# Side-chain chemistry of a minibinder against a bacterial thioesterase

The target was a bacterial thioesterase: MFLKEFEIRWNDLDANRHLANISFLSFASDTRMKFLKNIGLSHSTLMKLSIGPVVFNEHLFYFKEILPDEKIKVSFELAALSKDGTFFEFEHNYYNDKGENLARCEMSGGWINLKSRKLTSLPKDILKKFQISNKTSSFKEITSKDTRRWNREPKNLDK

The starting minibinder was: QSKFDQFFEFAERNPHDKEAIKAFLRAIRTDREFLAIFGLTGPLTEKDIDLIADMAMYLYNSNF

All structures and binding effects described here were predicted by computation, and none was measured in a laboratory.

## Around the target's Ser44 and Met47

M55E was evaluated for its effect on binding, and the prediction was unfavorable. In the starting design, Met55 on the binder's fourth helix lay against the target's Met47, Ser50, Leu114 and Lys115. With glutamate there, the binder could not be placed reliably on the target. A likely reason was the cost of burying a charge beside methionine and leucine. The starting sequence remained the working design.

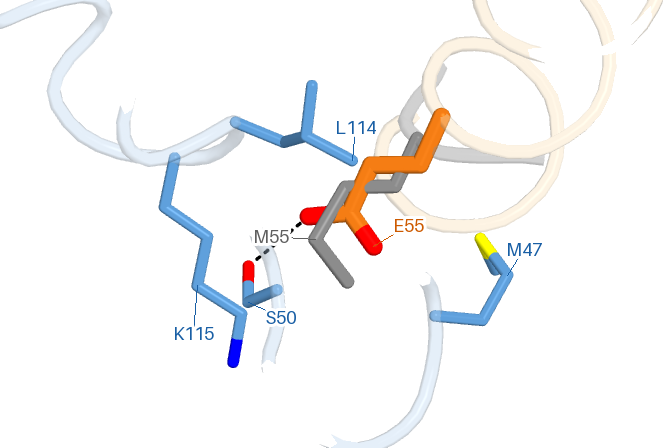
Binder substitution M55E, with the old side chain in gray, the new one in orange, and the target's Met47, Ser50, Leu114 and Lys115 in blue. Throughout, dashed lines are the polar contacts of just the one model drawn; a bond that most other predictions lack is treated as absent in the text.

Under F4H, the predicted affinity moved upward. Phe4, on the binder's first helix, had rested on the target's Met47 and Lys48, whereas histidine met the target's Ser44 and formed a hydrogen bond with it. Elsewhere, binder Phe8 gained contact with target Met47, and the target's His43 picked up packing from binder Leu59 and a hydrogen bond from binder Tyr60. A ring with polar nitrogens probably suited the serine better than a hydrocarbon ring did. This mutant became the working design.

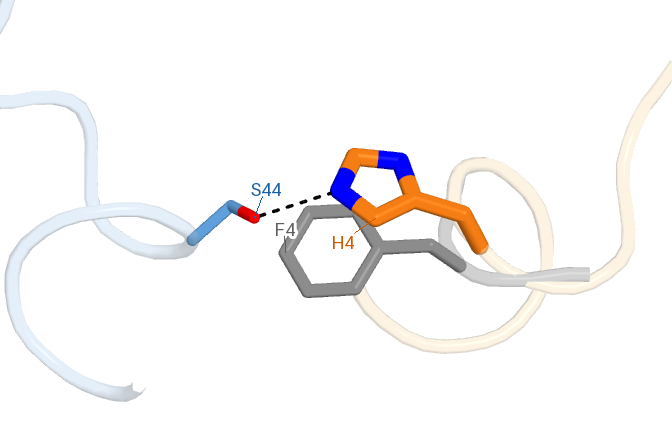
F4H beside the target's Ser44, with the old binder laid onto the new pose.

F8Y, when placed in the working design, shifted predicted binding sharply for the worse. Phe8, also on the binder's first helix, had touched the target's His43, Ser44 and Met47, and tyrosine no longer reached His43. The hydrogen bond from binder His4 to target Ser44 disappeared, as did the contact of binder Ile52 with target Met47, although binder Ile37 gained one with target Lys48. The added hydroxyl may have crowded a tight spot and displaced its neighbors.

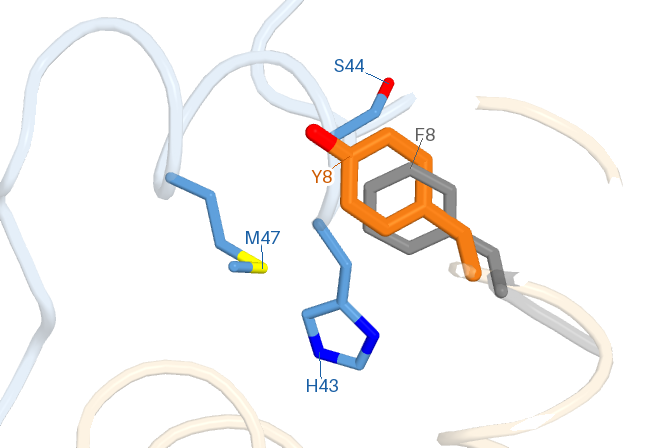
F8Y with the target's His43, Ser44 and Met47.

I37A was expected to leave binding about as it was. Ile37, on the binder's third helix, had only grazed the target's Ser44 and Lys48, and alanine still brushed Lys48. Binder His4 stopped packing against target Ser44, and binder Ile52 against target Met47, at no evident cost. Position 37 appeared to be peripheral, and the working design kept its isoleucine.

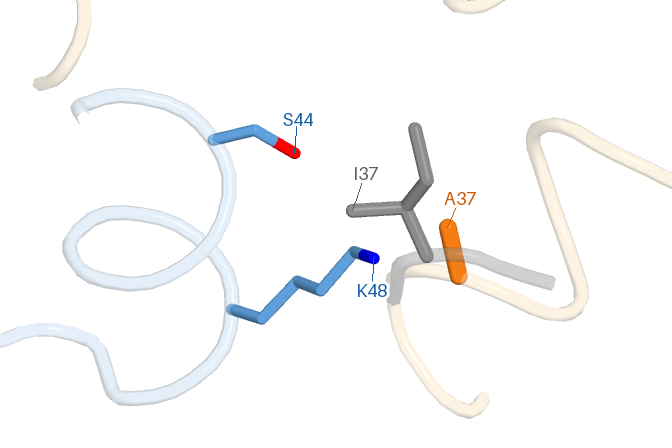
I37A with the target's Ser44 and Lys48.

As long as F7V was included, the binder was predicted to fall far short of the working design. Phe7, on the binder's first helix, had made only glancing contact with target Met47, and valine made no lasting contact at all. That small direct loss hardly explained the outcome. However, binder His4 and Phe8 also lost their hydrogen bond and packing, respectively, with target Ser44, and binder Ala56 came away from target Met47. The large ring may have braced the binder so that other residues lined up with the target.

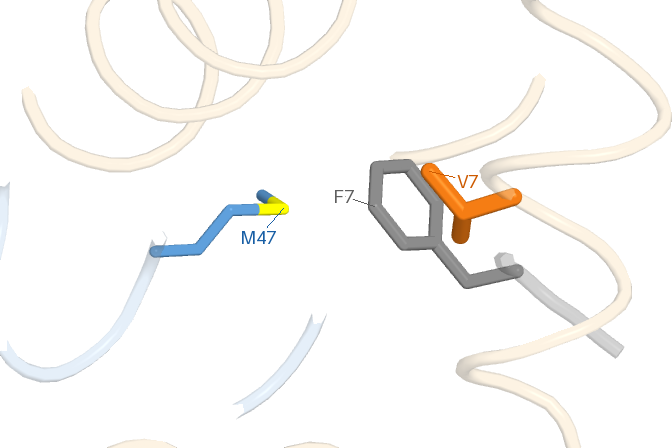
F7V with the target's Met47.

## The binder's tail and fourth helix

F64I was assessed for its effect on binding, and the computed verdict was strongly unfavorable. Phe64, in the loop that ended the binder, had nestled among the target's Arg32, Met33, Leu36, Pro53, Val55, Phe88, Phe90 and Met107, while its backbone formed hydrogen bonds with the target's Ser29 and Arg32. The isoleucine mutant gave no trustworthy model of the complex. Hydrophobicity alone seemed insufficient, perhaps because a short, branched side chain could not fill the space of a flat ring.

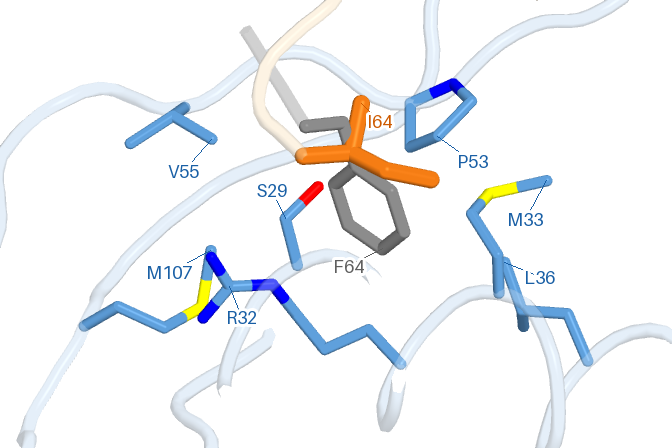
F64I with the target's Ser29, Arg32, Met33, Leu36, Pro53, Val55 and Met107.

Under F64T, the modelled affinity dropped steeply, and the binder's position on the target became uncertain. Threonine was smaller still than isoleucine and brought a hydroxyl to the mostly nonpolar pocket that binder Phe64 had occupied. It would probably have left a cavity and offered little surface to the target's Phe88 and Phe90.

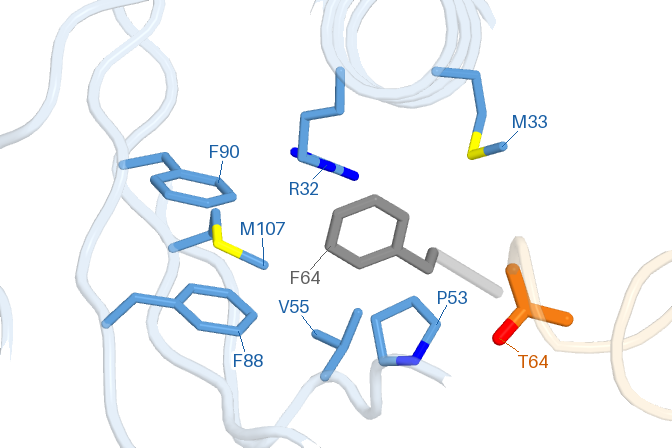
F64T laid onto the earlier design's pose, with the target's Arg32, Met33, Pro53, Val55, Phe88, Phe90 and Met107.

I52V, when placed in the working design, left predicted binding roughly where it was. Ile52, on the binder's fourth helix, had leaned on the target's Met47, and valine did the same. Removing a single carbon apparently left enough hydrophobic surface to preserve the contact. The substitution was not carried forward.

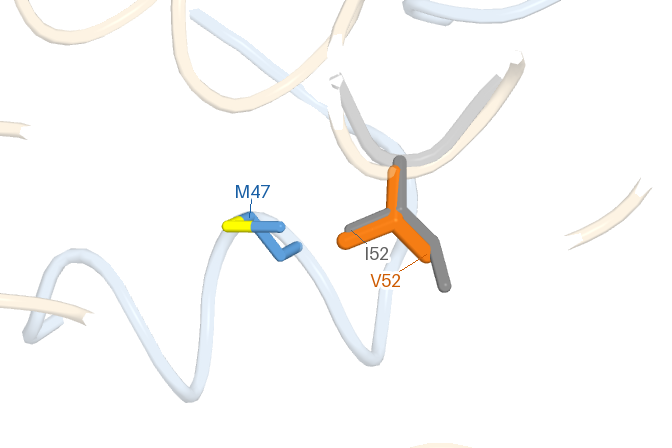
I52V with the target's Met47.

F64Q was expected to weaken binding severely. Whereas binder Phe64 had been seated against the target's Met33, Leu36, Val55 and their neighbors, the glutamine mutant had no dependable bound arrangement. Glutamine had more reach than threonine, but its amide would presumably have given up water for surroundings with few hydrogen-bonding partners.

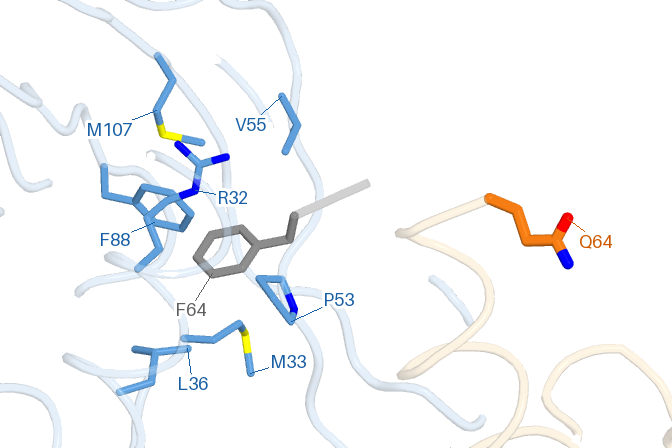
F64Q laid onto the earlier design's pose, with the target's Arg32, Met33, Leu36, Pro53, Val55, Phe88 and Met107.

With L59Q included, the binder was predicted to underperform the working design by a wide margin. Leu59, on the binder's fourth helix, had bridged His43, Leu46 and Met47 on a target helix and Leu114 on a target loop. No convincing complex emerged for the mutant. Since the two side chains were similar in size, the likelier problem was a polar amide in the hydrophobic center of the interface.

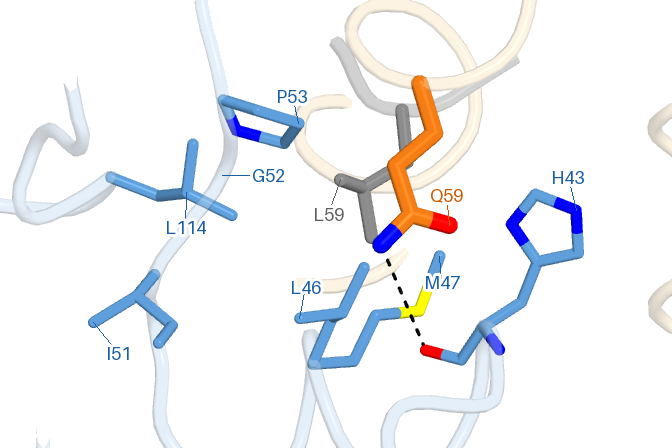
L59Q with the target's His43, Leu46, Met47, Ile51, Gly52, Pro53 and Leu114.

F64H was evaluated, and its predicted effect on binding was strongly unfavorable. Histidine preserved a flat aromatic ring at the binder's end, yet the well-defined fit of Phe64 again gave way to an unresolved placement. The smaller, more polar ring probably matched the target's methionines and phenylalanines poorly. The same exchange had helped at binder position 4, beside a target serine, which showed how much the surroundings mattered.

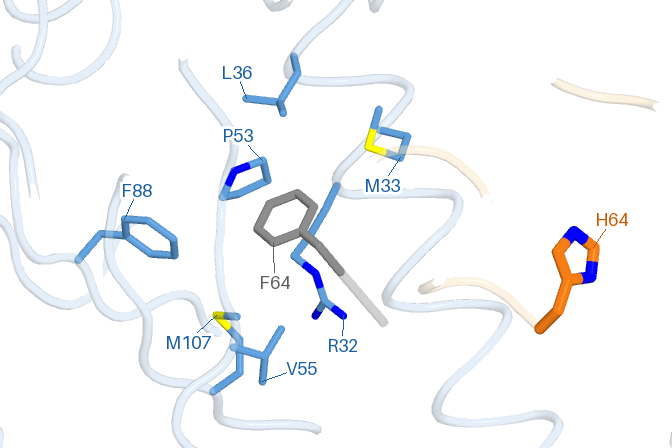
F64H laid onto the earlier design's pose, with the target's Arg32, Met33, Leu36, Pro53, Val55, Phe88 and Met107.

Under N63I, the computed affinity moved downward. Asn63, in the binder's tail, had sat against the target's Val55, which isoleucine only skimmed. The backbone of binder Phe64 lost its hydrogen bond to target Arg32, and binder Ile52 lost contact with target Met47. A side chain branched close to the backbone may have restricted the shape of the tail, outweighing any benefit of bringing a nonpolar group near valine.

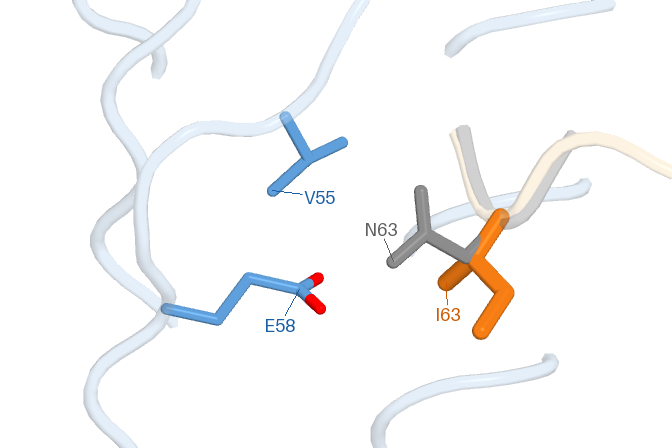
N63I with the target's Val55 and Glu58.

Y58K, when introduced into the working design, shifted predicted binding unfavorably. Tyr58, on the binder's fourth helix, had covered the target's Gly52, Ile112 and Leu114 and formed a hydrogen bond with the backbone of target Pro53. Lysine retained only the Ile112 and Leu114 contacts. Binder Met55 gained contact with target Lys115, but binder His4 let go of target Ser44, and binder Ile52 of target Met47. Lysine's hydrocarbon stem seemed to replace part of the ring's packing, while its charged tip did not stand in for the hydroxyl. The working design still carried only F4H.

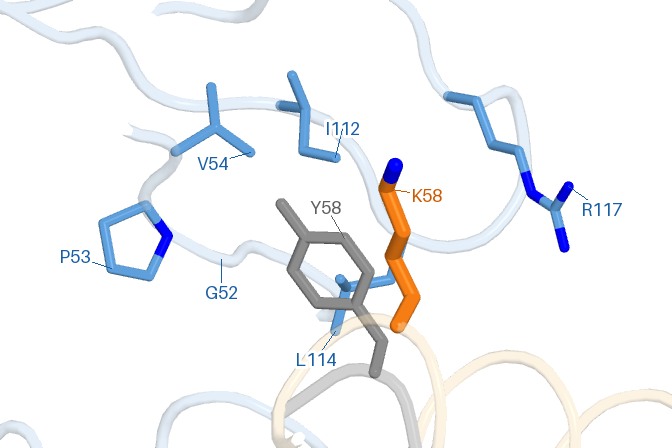
Y58K with the target's Gly52, Pro53, Val54, Ile112, Leu114 and Arg117.

## Along the target helix from His43 to Lys48

F8M was expected to improve binding greatly. Methionine at binder position 8 touched the target's His43, Ser44 and Met47, just as phenylalanine had, so its own contacts did not explain the gain. Nearby, binder His4 exchanged its packing on target Ser44 for a hydrogen bond to that residue's backbone, and both it and binder Ile37 gained contact with target Lys48. Binder Tyr60 lost its hydrogen bond to target His43. A slimmer, flexible side chain may have let the helices settle together, consistent with the poor result for the bulkier tyrosine. F4H/F8M became the working design.

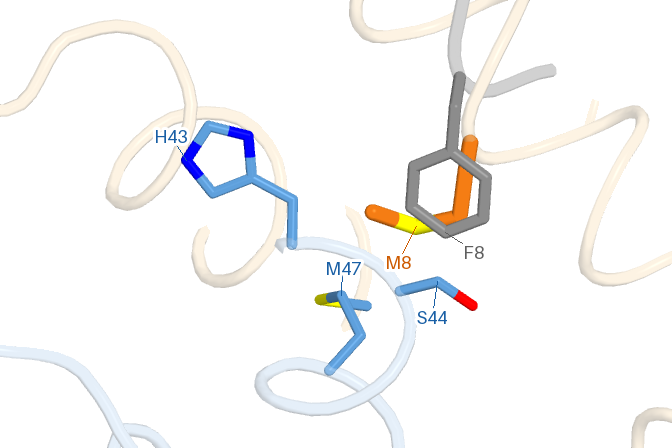
F8M with the target's His43, Ser44 and Met47.

As long as M55Y was present, the binder was predicted to trail far behind the working design. Tyrosine at binder position 55 kept methionine's contacts with the target's Met47, Leu114 and Lys115 but lost Ser50, and binder Leu51 parted from target Lys115. The rigid ring probably fitted badly between the target's helix and loop. Together with the glutamate mutant, this suggested a preference for a side chain both nonpolar and pliable, and Met55 stayed.

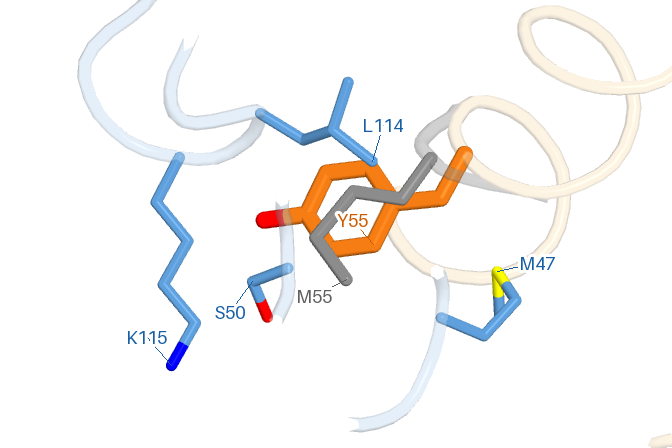
M55Y with the target's Met47, Ser50, Leu114 and Lys115.

I52F was evaluated for its effect on binding, and the prediction was favorable. In the working design, binder Ile52 now scarcely reached the target's Met47, whereas phenylalanine packed against it. Binder Phe38 gained contact with target Lys48, while binder Ala56 lost its contact with target Met47. Trimming position 52 to valine had changed little, so the benefit plausibly came from the ring's longer reach. The substitution was kept.

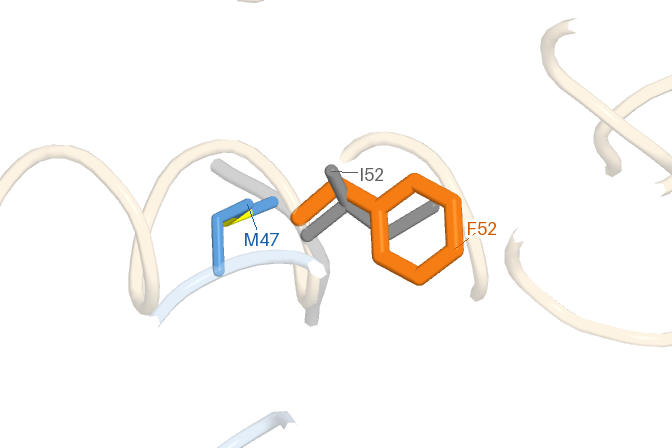
I52F with the target's Met47.

## What the target wanted from a binder

The best design overall was F4H/F8M/I52F, which had a confidently modelled interface and was predicted to bind far better than the start. Its sequence was: QSKHDQFMEFAERNPHDKEAIKAFLRAIRTDREFLAIFGLTGPLTEKDIDLFADMAMYLYNSNF

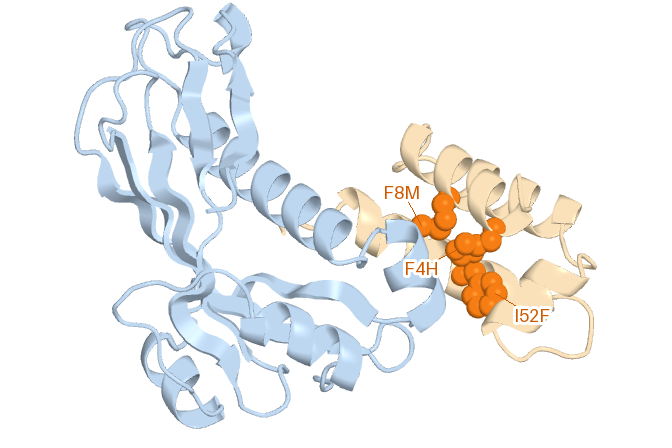
The whole final complex, with the target in pale blue, the binder in pale orange, and the side chains of F4H/F8M/I52F as orange spheres.

The predictions favored phenylalanine at binder position 64, in the pocket lined by the target's Met33, Leu36, Val55, Phe88, Phe90 and Met107, with asparagine rather than isoleucine just before it. They also favored a nonpolar collar around the target's Met47, built from binder leucine at 59, flexible methionines at 8 and 55, and phenylalanines at 7 and 52. Polar groups were preferred where they had a partner, as binder His4 did in target Ser44 and binder Tyr58 did in the backbone of target Pro53. Binder position 37 tolerated a smaller side chain.

On the binder, the predictions argued against smaller or more polar replacements for Phe64, charged or polar residues in place of Met55 or Leu59, lysine at 58, tyrosine at 8 or 55, and shrinking Phe7, however slight its direct contact appeared.